# Recognizing an exposed β-sheet on a Smr/MutS family protein

The edge of a β-sheet offers backbone groups that need precisely placed hydrogen-bond partners. On this Smr/MutS family protein from Rhodospirillales, such an edge lies beside nonpolar side chains and arginine-rich loops, so a binder must reconcile backbone geometry, shape and charge. All structures and binding effects described here come from calculation rather than experiment.

Target sequence: MGESAGIDKRTHDRFRRGRMAIDGRLDLHGMTRERAHQALALFLHRAYERGARCVLVVTGKGTGREGGGVLRRDVPLWLNQAGLRGLVLSFTHAQIRDGGEGALYVLVRRRREGREGSASGSGPGRGSGRARGR

Starting binder, a 70-residue miniprotein: DVYINPDTGDEEYEDMYEFLERHLEMLAEELASEEFSAEERRRIERLMQEYMKNLEKLRKLMEERERRKQ

The two are predicted to dock like this:
Amino acid sequence: MGESAGIDKRTHDRFRRGRMAIDGRLDLHGMTRERAHQALALFLHRAYERGARCVLVVTGKGTGREGGGVLRRDVPLWLNQAGLRGLVLSFTHAQIRDGGEGALYVLVRRRREGREGSASGSGPGRGSGRARGR
Amino acid sequence: DVYINPDTGDEEYEDMYEFLERHLEMLAEELASEEFSAEERRRIERLMQEYMKNLEKLRKLMEERERRKQ
Repeated sequence: MGESAGIDKRTHDRFRRGRMAIDGRLDLHGMTRERAHQALALFLHRAYERGARCVLVVTGKGTGREGGGVLRRDVPLWLNQAGLRGLVLSFTHAQIRDGGEGALYVLVRRRREGREGSASGSGPGRGSGRARGR
Repeated sequence: DVYINPDTGDEEYEDMYEFLERHLEMLAEELASEEFSAEERRRIERLMQEYMKNLEKLRKLMEERERRKQ
């Protein structure tokens, strides 16, 4: 029988204290629907380019406006639409201390690091020189 | 709400699992360490159930991936 479960607890406690910080924050509350959509798109593209992992998007609770909670309702839909869906792996409501139902944690897709070495070291043609004009 | 992008690749399952698992743990610690109204407690427990359902979904997807490699 395997009985290594007890050792894992101490290792997990150390990792839990320092894992997965919030790499960015965007506050959309109070914005119009159209402006919020544009701000979200720009923010997520920048997060993706920087290699951010988890970001916080504040939508607000929607009190005070007719319809109440338009951004809270619409932002999850936008994250799932074709324009942004390719940048997002997951999202969930934030903890209460981070805004609860008025905020989302968003996991940004890991940018494919194409820096796994330049495998183009092969010389397909000897003497196939290419003059690089200036 | 808890959302998992269905268009992700097999290798991204671990990233999503870690994300959800970590936030579920933090939510459980919050529930245990603070006092909430009955309404807030129900909301938190419902959210934790959503996390668990999605973690189970990811676990099955990862198991299926492992079977395909066998």

The binder's short amino-terminal strand and adjoining loops pair with the target's edge, from Leu89 to His93, and two helices follow. Each variant is compared with the parent sequence, meaning the best design so far. Changes always refer to binder residues.

## The two helices

Glu18Trp and Phe19Leu are introduced together in the first helix, and predicted affinity is far lower. In the parent, Glu18 only grazes the target's Met20, whereas Phe19 nestles among target residues Met20, Cys54, Ser90 to Thr92 and Tyr105 to Leu107. The variant has no reliable bound model. Losing the ring is a plausible cause, but this pair cannot separate that from adding a bulky tryptophan.

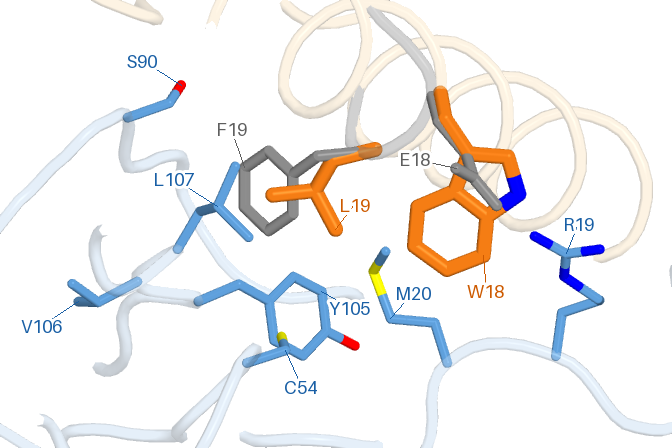
Glu18Trp and Phe19Leu overlaid on the parent's pose near target Met20, Cys54 and Leu107, with old side chains gray, new ones orange and target residues blue. Throughout, dashed lines are the polar contacts of just the one model drawn; the text counts only contacts that most of the models share.

Glu56Ala, in the second helix, leaves predicted affinity essentially unchanged. Neither side chain makes lasting contact with the target, and a new contact between binder Met26 and target Gly18 brings no evident benefit. The parent is retained.

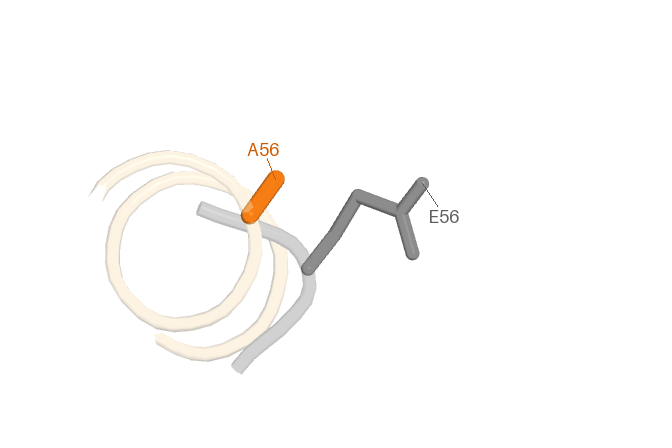
Glu56Ala, with no target residue near enough to draw.

Tyr51Arg, on the same helix, is predicted to be tolerated, without displacing the parent. Arginine keeps tyrosine's hydrogen bond to target Thr92 but not its packing. Elsewhere, binder His23 gains a hydrogen bond to the target's His93 backbone, while losses include the salt bridge from binder Asp7 to target Arg85. The ring at position 51 appears dispensable.

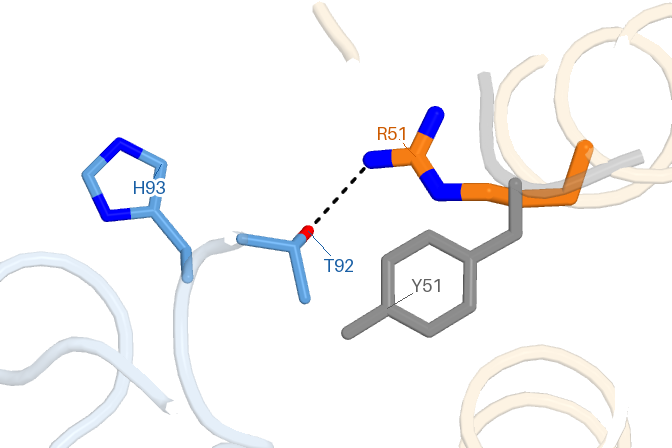
Tyr51Arg beside target Thr92 and His93.

With Glu29Met, in the first helix, the calculation shows no real preference, and the parent stands. Neither residue engages the target steadily, and a nonpolar side chain has little to offer unless it becomes buried.

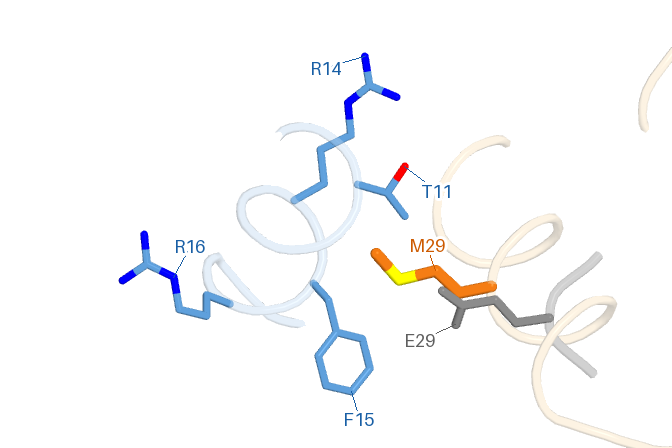
Glu29Met with target Thr11, Arg14, Phe15 and Arg16.

## The amino terminus

Asp1Glu is neutral in the calculation and is not adopted. Both residues use their backbone to hydrogen-bond with target Thr92 and His93, which may explain why lengthening the acidic side chain matters so little.

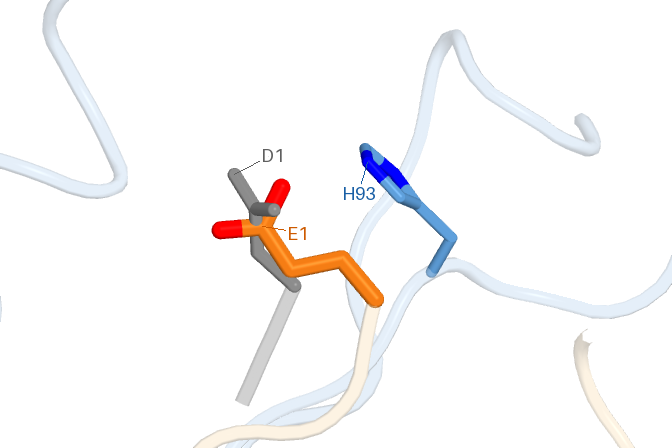
Asp1Glu next to target His93.

Asp1Met is strongly disfavored by the calculation in this parent. No dependable pose emerges to compare with aspartate's bonds to target Thr92 and His93. Since methionine has the same backbone groups, the contacts do not explain the result.

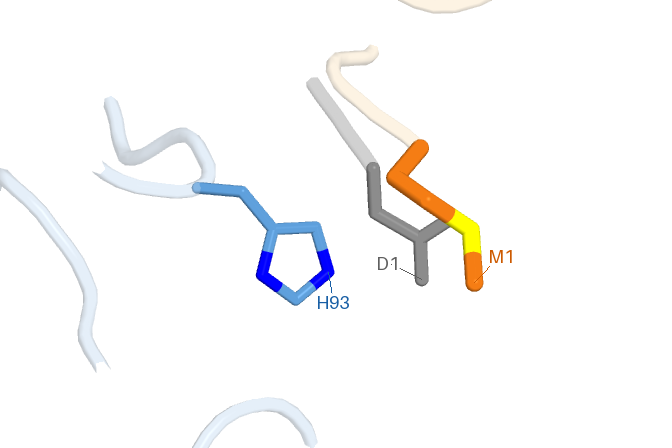
Asp1Met superimposed on the parent's pose beside target His93.

## The first helix and its leading loop

When Glu11Asp in the loop accompanies Met16Ser in the helix, predicted affinity is higher, and both enter the parent sequence. Position 11 has no steady target contact in either form. Met16 packs against target Leu89, whereas serine only brushes Leu89 and Leu107, and binder Thr8 also loses its Leu89 contact. Reduced packing does not account for the gain, and neither change can be credited alone.

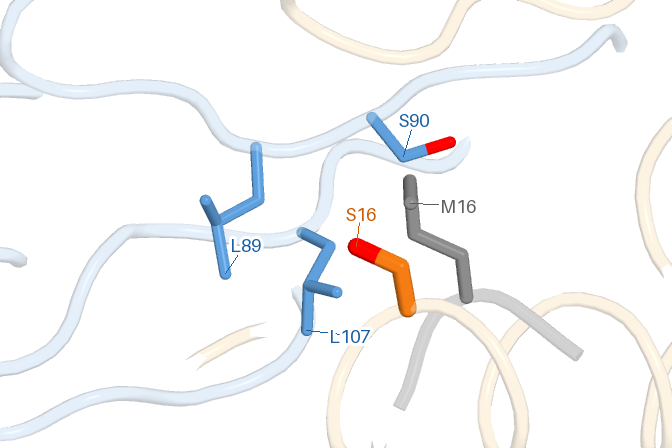
Met16Ser near target Leu89, Ser90 and Leu107.

The combination of Phe19Ile and His23Ile is predicted to be severely damaging. In the parent, these rings sit one helical turn apart, and both touch target Met20, Thr92 and Tyr105. The variant cannot be placed with confidence. Branched aliphatic groups may reproduce that surface poorly, although their separate effects are unresolved.

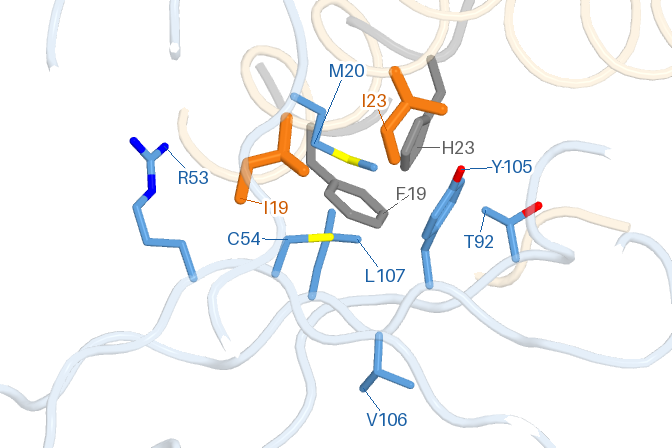
Phe19Ile and His23Ile near target Met20, Cys54, Thr92 and Tyr105.

Asn5Gln lengthens an amide in the loop after the strand, and the modelled interface deteriorates. Asparagine hydrogen-bonds to the target backbone at Arg85 and Val88; glutamine reaches Leu79 and Val88, still pairing with target Leu89. Binder Pro6 loses its packing on target Arg85, and binder Asp7 trades a backbone hydrogen bond to target Arg109 for a salt bridge. The shorter amide probably seats the loop better, and it stays.

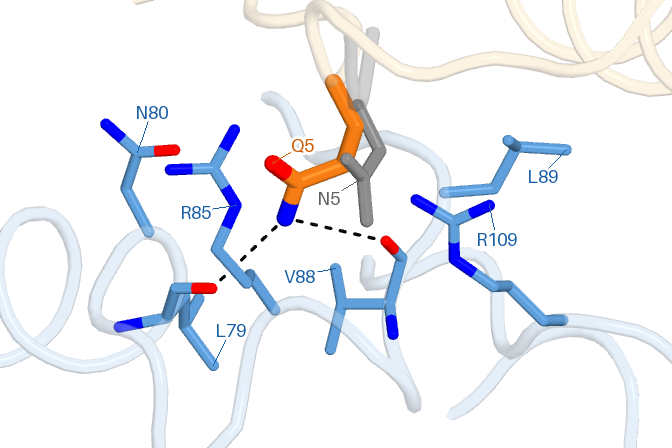
Asn5Gln among target Leu79, Arg85, Val88 and Leu89.

Phe19Tyr gives lower predicted affinity and is set aside. Tyrosine gains hydrogen bonds to the target backbone at Thr92 and Tyr105, but ceases to pack on target Cys54, Phe91 and Val106. Accommodating the hydroxyl seems to cost more in fit and desolvation than those bonds repay.

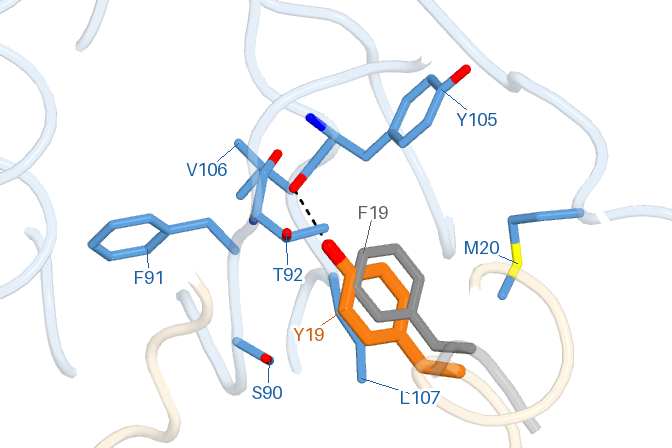
Phe19Tyr amid target Met20, Thr92, Tyr105 and Leu107.

## The helix face along the sheet and loops

Met26Gln is predicted to be advantageous and joins the parent sequence. Methionine packs on target Gly18, Arg19, Met20 and Gln95. Glutamine keeps the Arg19 and Gln95 packing while hydrogen-bonding to Gln95 and the Met20 backbone. Nearby, binder Glu30 gains packing and a hydrogen bond at target Ile96. An amide apparently suits this polar rim, supplying similar reach along with partners for exposed polar groups.

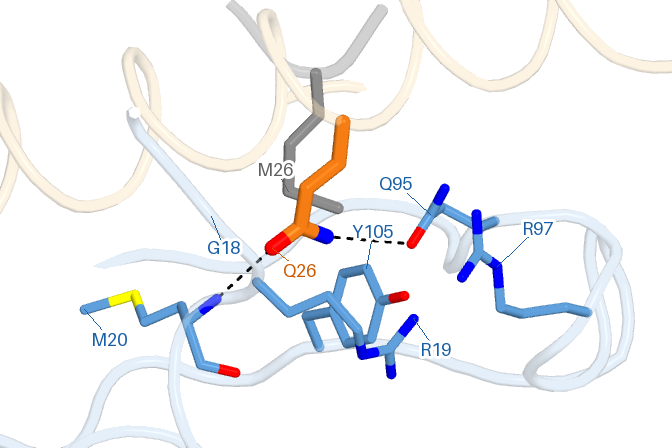
Met26Gln with target Arg19, Met20 and Gln95.

For Phe19Ile paired with Arg22Lys, predicted affinity is much lower. The parent's Phe19 occupies its pocket on the sheet, while Arg22 packs on target Met20 and hydrogen-bonds to the target's Arg19 backbone. No credible pose is found for the variant. Isoleucine at 19 is shared with an earlier unfavorable pair, casting suspicion on it without clearing lysine.

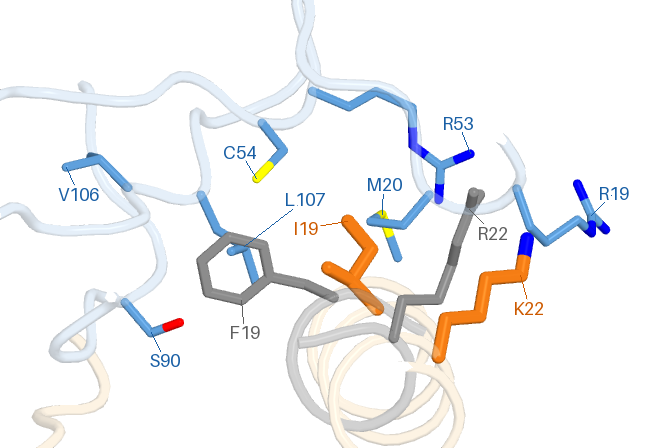
Phe19Ile and Arg22Lys near target Arg19, Met20, Cys54 and Leu107.

Phe19Leu on its own is heavily disfavored by the calculation. The ring's packing from target Met20 across to Leu107 gives way to an uncertain binding arrangement. This single change shows that hydrophobicity is insufficient here; the pocket probably needs a broad, flat side chain.

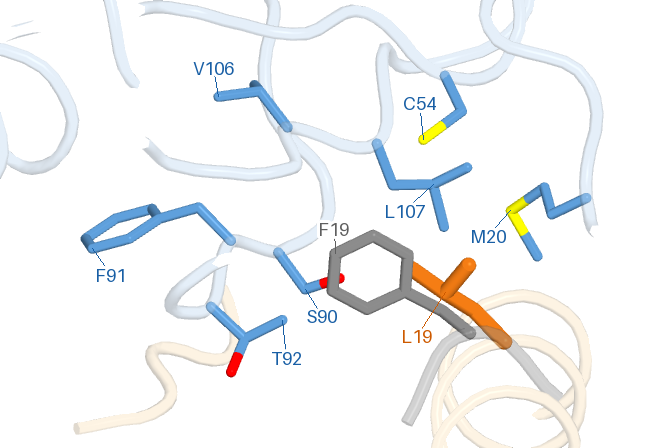
Phe19Leu surrounded by target Met20, Cys54, Phe91 and Leu107.

Ser16Val is combined with Phe19Met, and the modelled interface deteriorates sharply. Valine packs on target Leu89, which serine only skims, but methionine retains just Leu107 of the ring's target partners. Binder Pro6 also loses contact with target Arg85. The poorly filled pocket is the likelier cause, though valine's share is unknown. The parent remains.

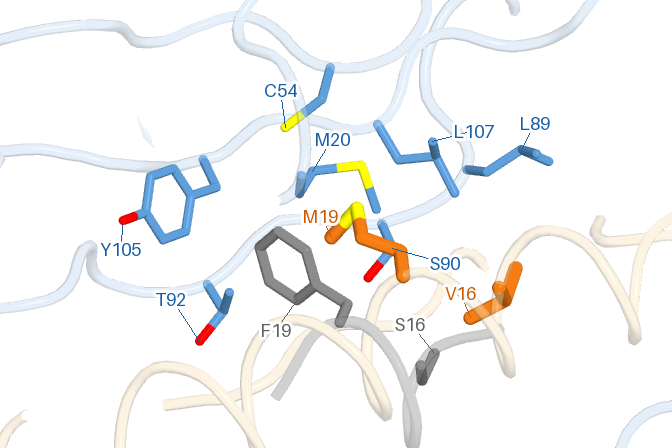
Ser16Val and Phe19Met near target Met20, Leu89 and Leu107.

## The strand edge and its surroundings

Asp1Met is tried again, now in the parent carrying Asp11, Ser16 and Gln26, and the modelled interface improves. The change is carried forward. Aspartate makes backbone hydrogen bonds with target Thr92 and His93; methionine bonds to His93 and lays its side chain against target Pro76, Phe91 and His93. Binder Val2 gains packing on target Thr92, while binder Thr8 loses it on target Leu89. Covering this patch plausibly helps, but the earlier opposite result makes the benefit context-dependent or uncertain, and the contacts do not explain the reversal.

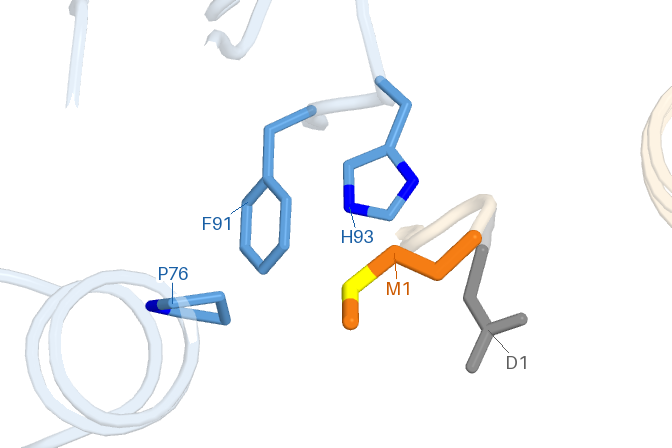
Asp1Met against target Pro76, Phe91 and His93.

His23Val, in the first helix, is disfavored by the calculation, so histidine stays. Valine preserves packing on target Met20 and Tyr105 and adds Thr92. However, binder Val2 loses target Thr92, and binder Phe19 loses target Val106. The smaller, branched residue may subtly unsettle its neighbors.

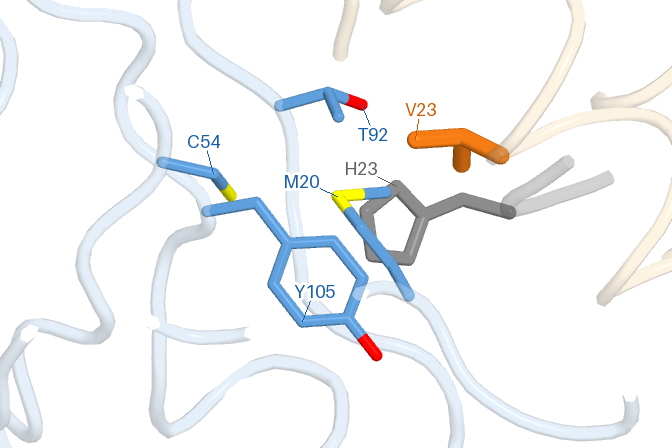
His23Val near target Met20, Thr92 and Tyr105.

Ile4Ala in the strand, together with Phe19Asp, yields far lower predicted affinity. Ile4 only lightly contacts target Leu89 and Ser90, whereas Phe19 is enclosed on the sheet, and the variant has no trustworthy pose. Burying a small carboxylate in the ring's place should be costly, though the alanine's effect is not isolated.

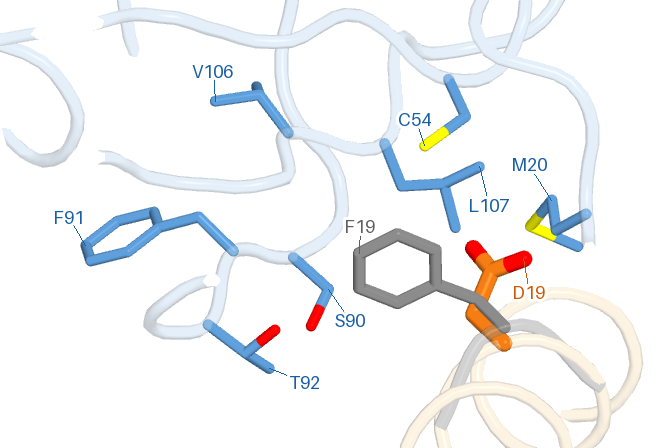
Phe19Asp laid over the parent's pose near target Met20, Cys54, Phe91 and Leu107.

Thr8Tyr, in the loop, is predicted to be highly damaging and is not kept. Threonine lies at the fringe of target Leu89 and Arg109. Tyrosine packs on both and hydrogen-bonds to the target backbone at Arg85 and Val88, the residues that binder Asn5 engages in the parent. Asn5 loses its bond to Val88 and its backbone pairing with Leu89. The ring appears to compete with an existing anchor, outweighing new packing elsewhere.

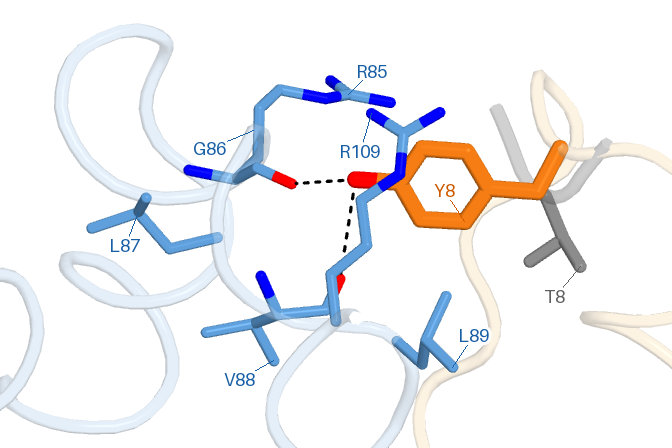
Thr8Tyr beside target Arg85, Val88, Leu89 and Arg109.

## The assembled interface

The best design carries Asp1Met, Glu11Asp, Met16Ser and Met26Gln. The calculation strongly favors it over the starting binder, and its interface is modelled with confidence.

Final sequence: MVYINPDTGDDEYEDSYEFLERHLEQLAEELASEEFSAEERRRIERLMQEYMKNLEKLRKLMEERERRKQ

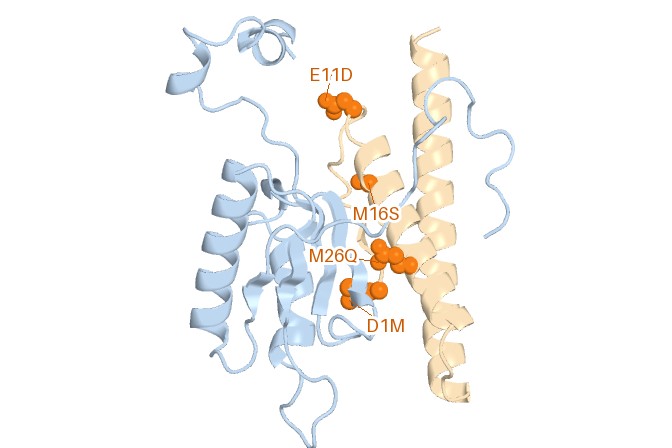
The final complex, with the target pale blue, the binder pale orange and side chains that differ from the start as orange spheres.

The predictions favor phenylalanine at binder position 19, in the pocket lined by target Met20, Cys54, Phe91 and Tyr105 to Leu107. Leucine and tyrosine both fare worse, as does every pair containing another replacement. Beside it, histidine is preferred to valine at 23, and glutamine to methionine at 26, where target Gln95 and the Met20 backbone offer hydrogen bonds.

Along the edge, the favored design pairs the backbone of binder residues 1, 3 and 5 with target His93, Phe91 and Leu89. Position 5 prefers asparagine's short amide, and methionine at 1 helps only in the later background. Asp11 and Ser16 are supported as a pair. Around the rim, binder Asp7, Glu12, Asp15, Glu21 and Glu25 form salt bridges with target arginines, and binder Arg43 with target Glu101, though none is tested individually. Positions 29, 51 and 56 tolerate the changes tried.

Above all, the predictions argue against disturbing the ring at 19 or crowding Asn5 with a bulky residue at 8, even when the replacement brings hydrogen bonds of its own.